User: The target is an AsnC family transcriptional regulator from Maricaulaceae.

Target sequence: MRQFYIFIKCELGKTYDVASALVDTLEETRQVHSVSGAFDLLAQFAVDSEADIGRFVNLKVQTISGVKDTQTIICFNAFTRDRGLGD

Starting minibinder: SPVLRMLMKIVDKIENLAKEVVRNSSFADKVKDFAEEAKSIRESYEGVEGVTVSYGETIFAALFKVEGVNYMILLFVDEKGEVSISLSEYEVLN

Modelled complex:
Amino acid sequence: MRQFYIFIKCELGKTYDVASALVDTLEETRQVHSVSGAFDLLAQFAVDSEADIGRFVNLKVQTISGVKDTQTIICFNAFTRDRGLGD
Amino acid sequence: SPVLRMLMKIVDKIENLAKEVVRNSSFADKVKDFAEEAKSIRESYEGVEGVTVSYGETIFAALFKVEGVNYMILLFVDEKGEVSISLSEYEVLN
Repeated sequence: MRQFYIFIKCELGKTYDVASALVDTLEETRQVHSVSGAFDLLAQFAVDSEADIGRFVNLKVQTISGVKDTQTIICFNAFTRDRGLGD
Repeated sequence: SPVLRMLMKIVDKIENLAKEVVRNSSFADKVKDFAEEAKSIRESYEGVEGVTVSYGETIFAALFKVEGVNYMILLFVDEKGEVSISLSEYEVLN
């Protein structure tokens, strides 16, 4: 499984409907959070390691009624809290 | 790495702010305090570029670039009020 994030901009008044659709209709959805600023939602997904993330986003996320724009974020080299940084 | 040490100081400040805000503040104060921290990131570290901040009641995300490398700080507050924070490199998928 590969995990990634999508920032989602929604049409005015559609944020709840989009969040509900992400949770209710897509098995790949792990978390959905409301945000302010440039975007309206931050969503986390997990897909099969062989899956085409770009195709998933285009066909399954960008097609949800009320989605205006998306920005897909692929994370790597994550820093963990259990590193020894003691002084 | 001097860059990593600076980034960890920023992470620690944000995490400590989040814990204080969760315990002691209204939602409006939380939004204001996180927005002010985003400005502080832009102003306090000379090499930081392109700061974008998204935040809400349960999450804070800051995306920025340092010396050509994209970083994301992601902070999450769970239903018990416990704060978790991560720093990662990232790419935008086109």

Reply: The structures and binding outcomes that follow are all computed predictions, not measurements.

User: What does the first step, p.Asp12Glu/p.Ser54Asn/p.Glu91Leu, do to the binder?

Reply: Asp12 in helix 1 forms a salt bridge with target Arg81, Ser54 in strand 1 touches target Val35, and Glu91 in strand 4 meets target Ile74 and Phe76. Predicted binding is about unchanged, so the start remains the baseline. Glu12 loses the bridge and Asn54 adds target Phe7, possibly offsetting each other, while Leu91 keeps both contacts.

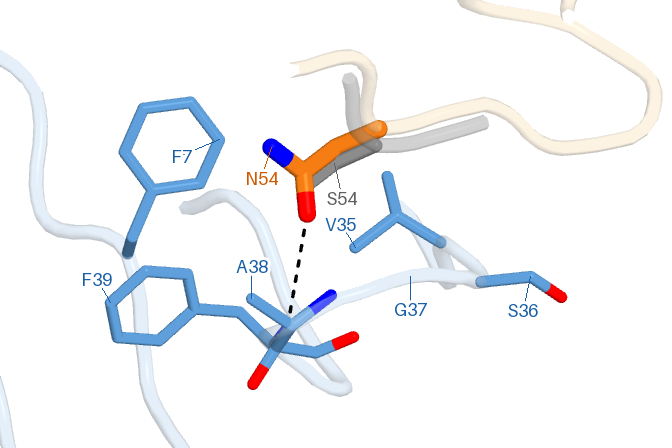
The p.Ser54Asn replacement near target Phe7 and Val35, with the old side chain gray, the new one orange and target residues blue. The close-ups each come from a single predicted structure, whose polar contacts are dashed; the discussion ignores those that don't recur across predictions.

User: And p.Tyr90Lys?

Reply: Tyr90 in strand 4 rests against target Ile73 and Cys75. The replacement is predicted to be severely damaging and is dropped. No reliable pose emerges; a charged lysine probably substitutes poorly for a ring on this nonpolar patch.

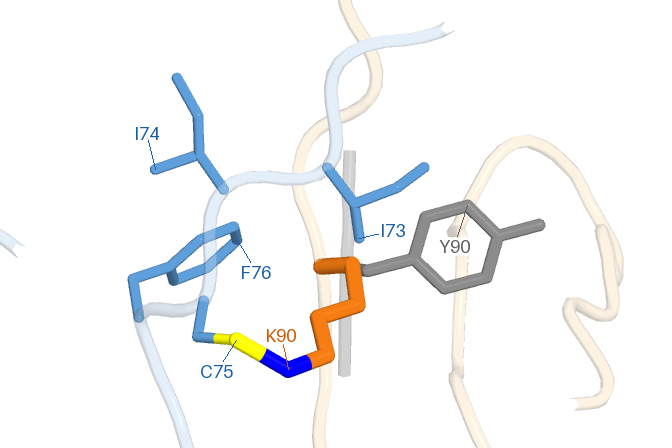
The p.Tyr90Lys replacement beside target Ile73 and Cys75.

User: What about p.Met8Glu/p.Ser54Glu/p.Phe76Glu?

Reply: Met8 in helix 1 grazes target Arg81, Ser54 touches target Val35, and binder Phe76 in strand 3 lies against target His33. The predicted effect is neutral, and the baseline stays. Glu8 has no stable partner, and Glu76 only brushes target Gln31 and His33. Glu54 may compensate, adding target Phe7, Gly37, Phe39 and a hydrogen bond to Ala38's backbone.

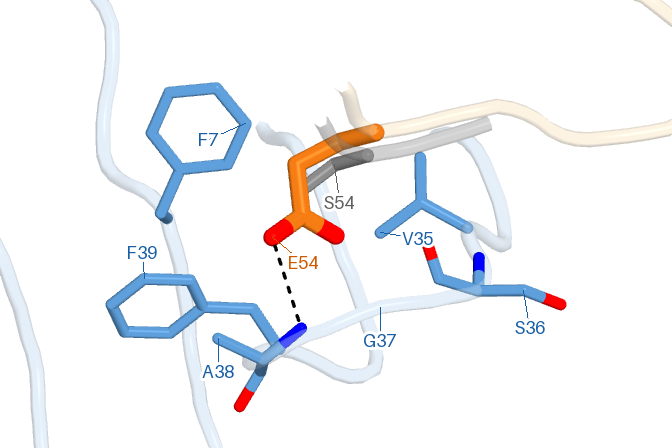
The p.Ser54Glu replacement with target Phe7 and Val35 through Phe39.

User: How does p.Thr58Leu/p.Ile59Tyr/p.Val92Ser fare?

Reply: Loop residue Thr58 hydrogen-bonds to target His33, Ile59 in strand 2 contacts target His33 and Leu42, and Val92 in strand 4 touches target Gln71. This variant is far less likely to bind, by the model, and is discarded. Both His33 contacts vanish, Tyr59 meets target Val35 and Leu42, and Ser92 hydrogen-bonds to Gln71. Binder Ser54 and Leu93 also lose packing, suggesting a wider disturbance that cannot be pinned on one replacement.

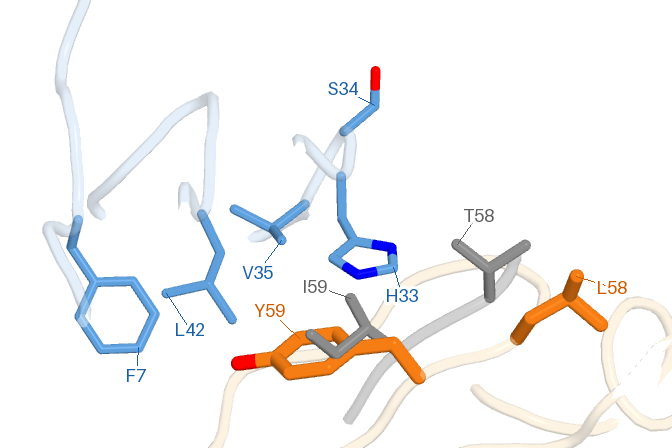
The p.Thr58Leu/p.Ile59Tyr replacements near target His33, Val35 and Leu42.

User: What happens with p.Ser88Asn?

Reply: Ser88 in strand 4 touches target Ala78. The replacement is predicted to be tolerated, without displacing the baseline. Asn88 also reaches target Cys75, apparently to little benefit.

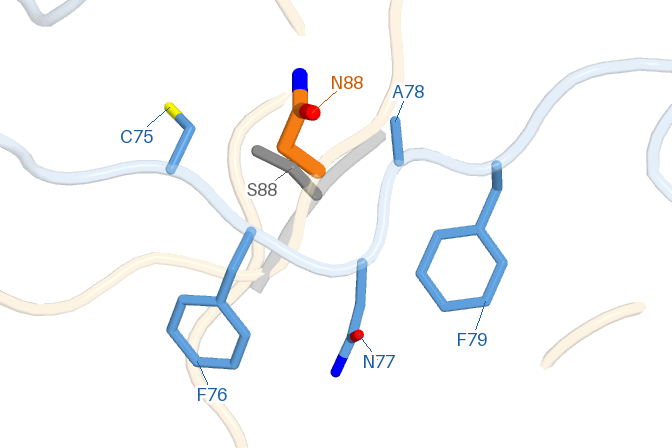
The p.Ser88Asn replacement beside target Cys75 and Ala78.

User: And p.Leu4Val/p.Glu89Phe/p.Val92Thr?

Reply: Leu4 in helix 1 grazes target Phe79, and Val92 touches target Gln71. Glu89 in strand 4 lies against target Phe76 and Asn77, hydrogen-bonding to both. The predicted effect is negative, so the baseline holds. Val4 contacts Phe79 and Thr92 keeps Gln71, but Phe89 loses the Asn77 hydrogen bond. That loss may contribute, though this step does not isolate it.

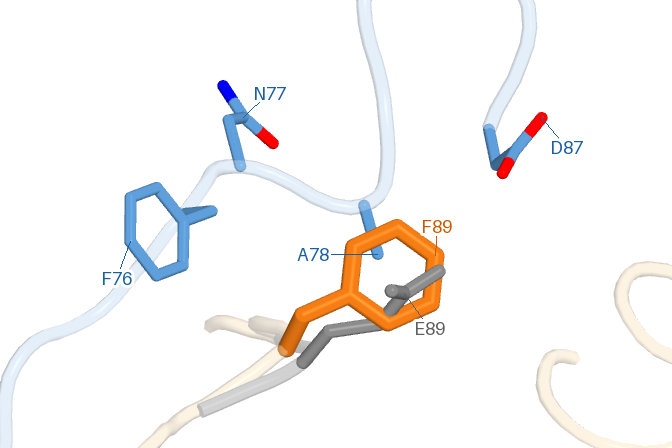
The p.Glu89Phe replacement near target Phe76 and Asn77.

User: What does p.Ser54Val/p.Tyr55Ile/p.Glu89Ser do?

Reply: Ser54 touches target Val35, neighboring Tyr55 pairs backbones with target Ser36, and Glu89 leans on target Phe76 and Asn77. The combination is disfavored by the calculation and left behind. Val54 adds target Phe7, Ile55 keeps the pairing, and Ser89 hydrogen-bonds to both partners without packing against them. Both steps replacing Glu89 fall short, so glutamate may suit this site, although other replacements confound each.

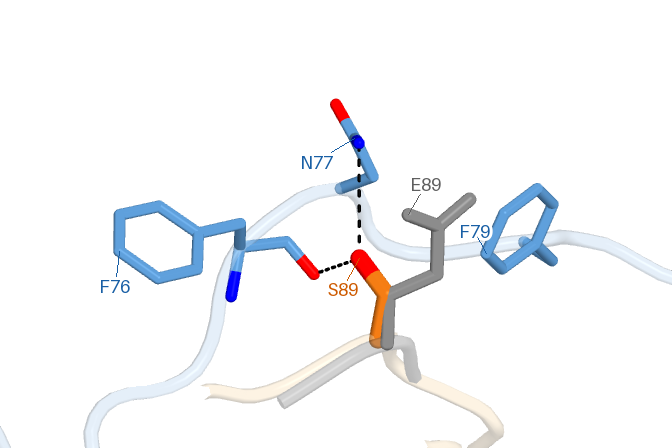
The p.Glu89Ser replacement with target Phe76, Asn77 and Phe79.

User: How about p.Leu87Phe?

Reply: Leu87 in strand 4 meets target Phe79 through packing and a backbone hydrogen bond. The variant is about as likely to bind, by the model, and is not adopted. Phe87 preserves both interactions, suggesting either hydrophobic side chain serves. A new salt bridge between binder Arg5 and target Asp87 brings no evident gain.

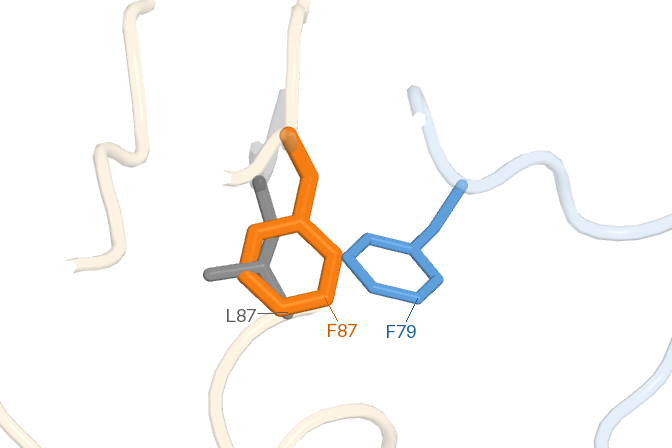
The p.Leu87Phe replacement beside target Phe79.

User: And p.Glu15Asn/p.Tyr55Ser/p.Leu63Gly?

Reply: Glu15 in helix 1 forms a salt bridge with target Arg81, Tyr55 pairs with target Ser36, and Leu63 in strand 2 contacts target Phe7. This step is predicted to diminish binding and is dropped. Ser55 keeps the pairing, but the bridge and the Phe7 contact disappear. Either loss could matter, and glycine may also loosen the strand.

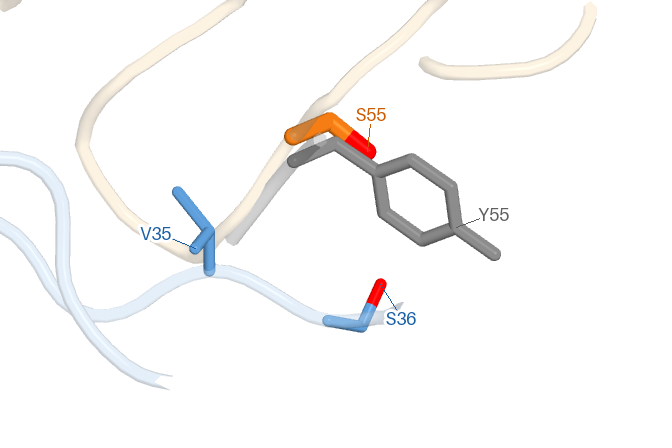
The p.Tyr55Ser replacement near target Val35 and Ser36.

User: What comes of p.Glu91Phe?

Reply: Glu91 pairs backbones with target Ile74 and rests on target Phe76. The predicted effect is negligible, leaving the baseline in place. Phe91 adds packing against Ile74, while binder Thr58 loses its bond to target His33. The preserved backbone pairing may matter more than the extra surface.

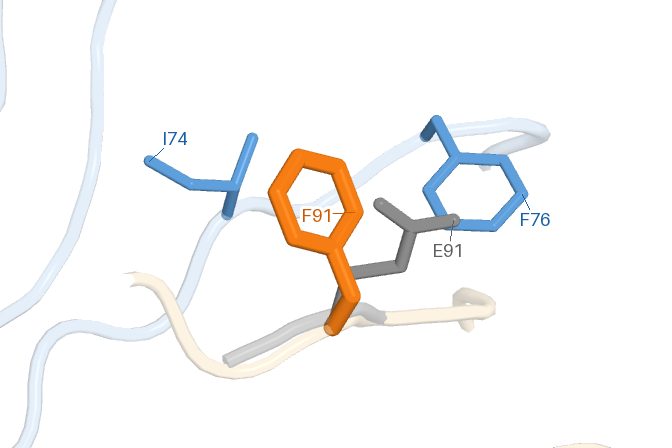
The p.Glu91Phe replacement with target Ile74 and Phe76.

User: What about p.Asp29Glu?

Reply: Asp29 in helix 2 has no lasting target contact. The replacement is predicted to boost binding and enters the baseline. Glu29 has no partner either, and binder Thr58 loses its bond to target His33, so the contacts do not explain the gain.

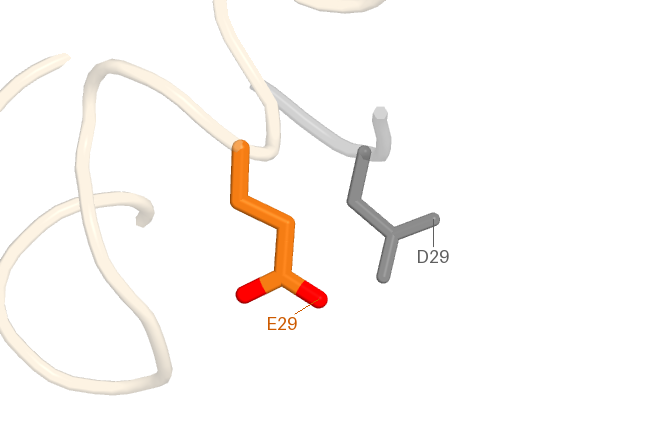
The p.Asp29Glu replacement, with the old binder overlaid on the new pose and no target residue nearby.

User: How does p.Leu4Arg/p.Ser54Val/p.Phe76Met compare with that baseline?

Reply: There, binder Leu4, Ser54 and Phe76 touch target Phe79, Val35 and His33, respectively. The trio is favored by the calculation and carried forward. Arg4 contacts target Phe79 and Gly84, Val54 meets target Phe7, Val35 and Phe39, and Met76 only skims target Gln31 and His33. Binder Ala61 and Met72 also gain Phe7. Fuller coverage of this hydrophobic patch may help, but no replacement earns sole credit, and Val54 also appears in an earlier disfavored combination.

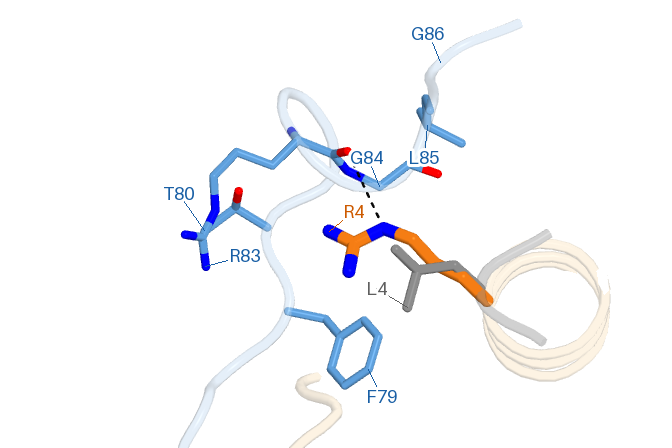
The p.Leu4Arg replacement near target Phe79, Thr80 and Gly84.

User: What does p.Glu91Phe do in this setting?

Reply: Glu91 still meets target Ile74 and Phe76. Now the predicted effect is negative, so glutamate stays. Phe91 again adds packing against Ile74, and binder Met72 regains target Ile73. These contacts do not explain the decline; the replacement's effect seems to depend on the surrounding design.

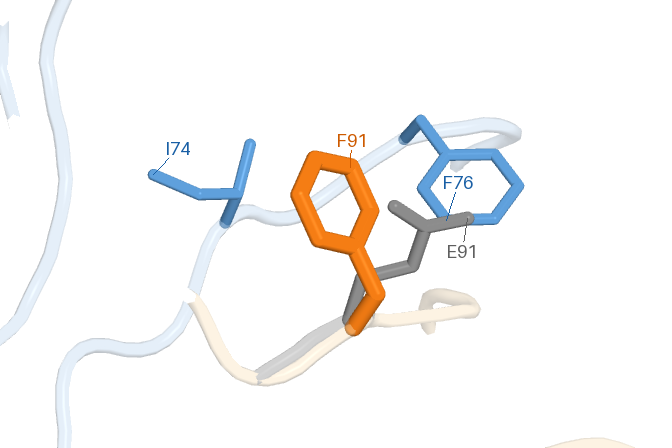
The p.Glu91Phe replacement beside target Ile74 and Phe76.

User: And p.Met8Trp/p.Tyr71Trp/p.Met72Asp?

Reply: Met8 now touches target Leu85. In strand 3, Tyr71 contacts target Phe79, and Met72 lies against target Tyr5 and Phe7. The step is predicted to diminish binding sharply and is rejected. Trp8 keeps Leu85, Trp71 moves to target Phe76, and Asp72 loses contact. The pose shifts, costing binder Arg4 its packing and Leu87 its backbone bond with Phe79. A short, charged aspartate facing aromatic rings is a plausible cause, though the bulky tryptophans may contribute.

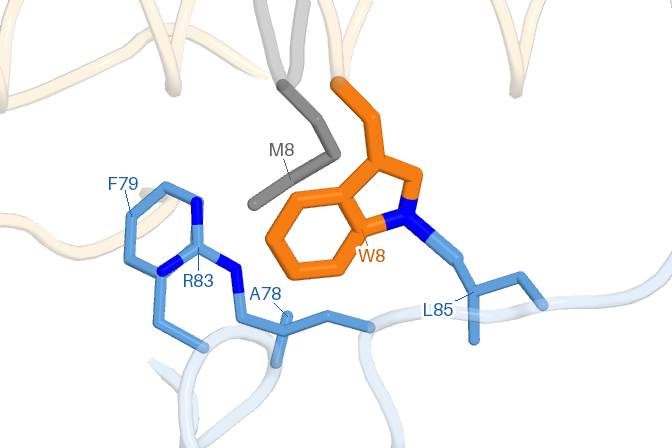
The p.Met8Trp replacement near target Phe79, Arg83 and Leu85, with the old binder overlaid on the new pose.

User: What happens with p.Val53Met?

Reply: Val53 in strand 1 pairs backbones with target Ala38. Methionine is strongly disfavored by the calculation, so valine remains. Met53 loses that bond and only brushes target Ser36, Gly37 and Ala38. Beta-branched valine favors strand geometry and may hold the backbone in position.

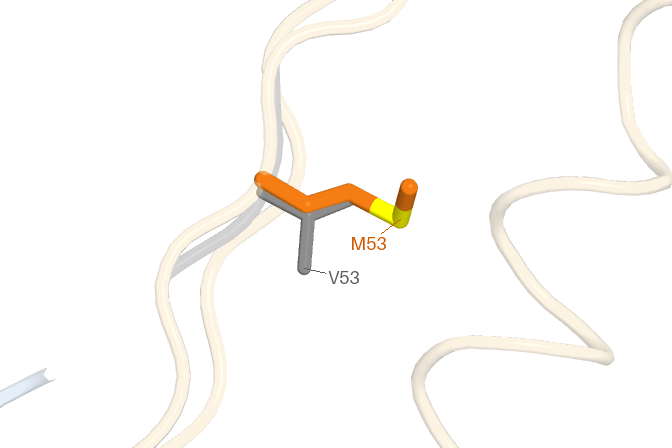
The p.Val53Met replacement, with no target residue close enough to draw.

User: And p.Arg42Ile?

Reply: Arg42 in helix 2 has no persistent target partner. The replacement is predicted to be advantageous and is kept. Ile42 has none either, leaving the gain unexplained by contacts.

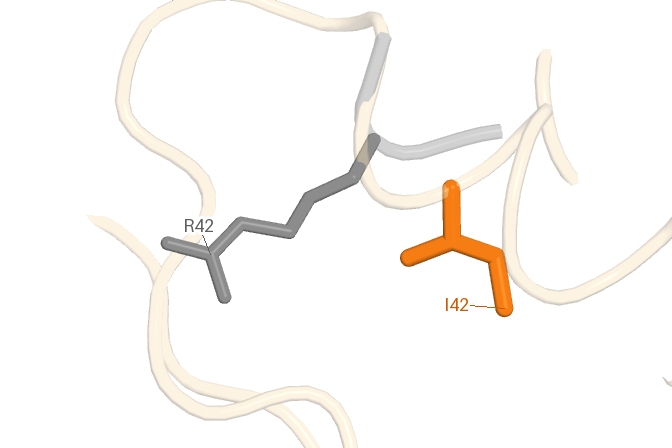
The p.Arg42Ile replacement, with no target residue nearby.

User: Which design is best overall, and what does this target want?

Reply: The best carries p.Leu4Arg/p.Asp29Glu/p.Arg42Ile/p.Ser54Val/p.Phe76Met. It is far more likely to bind than the start, by the model, and its interface is confidently predicted.

Final sequence: SPVRRMLMKIVDKIENLAKEVVRNSSFAEKVKDFAEEAKSIIESYEGVEGVTVVYGETIFAALFKVEGVNYMILLMVDEKGEVSISLSEYEVLN

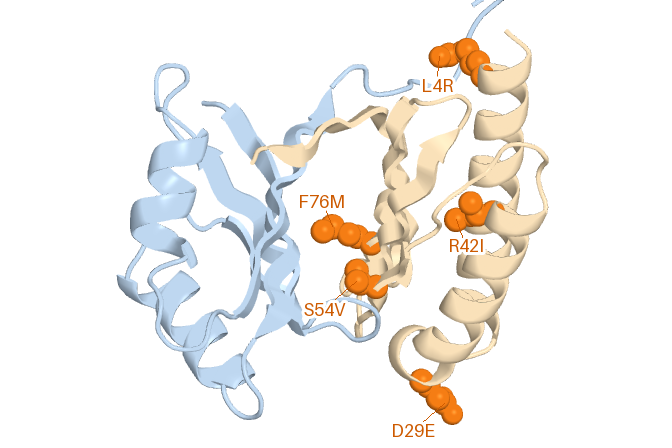
The final complex, with the target pale blue, the binder pale orange and side chains differing from the start as orange spheres.

The predictions favor backbone pairing supported by hydrophobic packing. Binder Leu87, Glu89, Glu91 and Leu93 pair with target Phe79, Phe76, Ile74 and Thr72, respectively, and binder Tyr55 pairs with target Ser36. Valine is preferred to methionine at binder position 53, and glutamate is the safer choice at 89 and 91.

The favored design sets aromatic Tyr90 against target Ile73 and Cys75, and Ile59 against target His33 and Leu42. Its nonpolar Val54, Ala61, Leu63, Met72 and Leu74 cover the surface around target Tyr5 and Phe7. Binder Arg4, Leu7, Met8 and Tyr71 surround target Phe79, while acidic Asp12 and Glu15 meet target Arg81.

The predictions argue against lysine at binder position 90 and, less certainly because replacements come together, aspartate at 72, glycine at 63 and tyrosine at 59. They also favor Glu29 and Ile42, so positions outside the interface deserve attention too.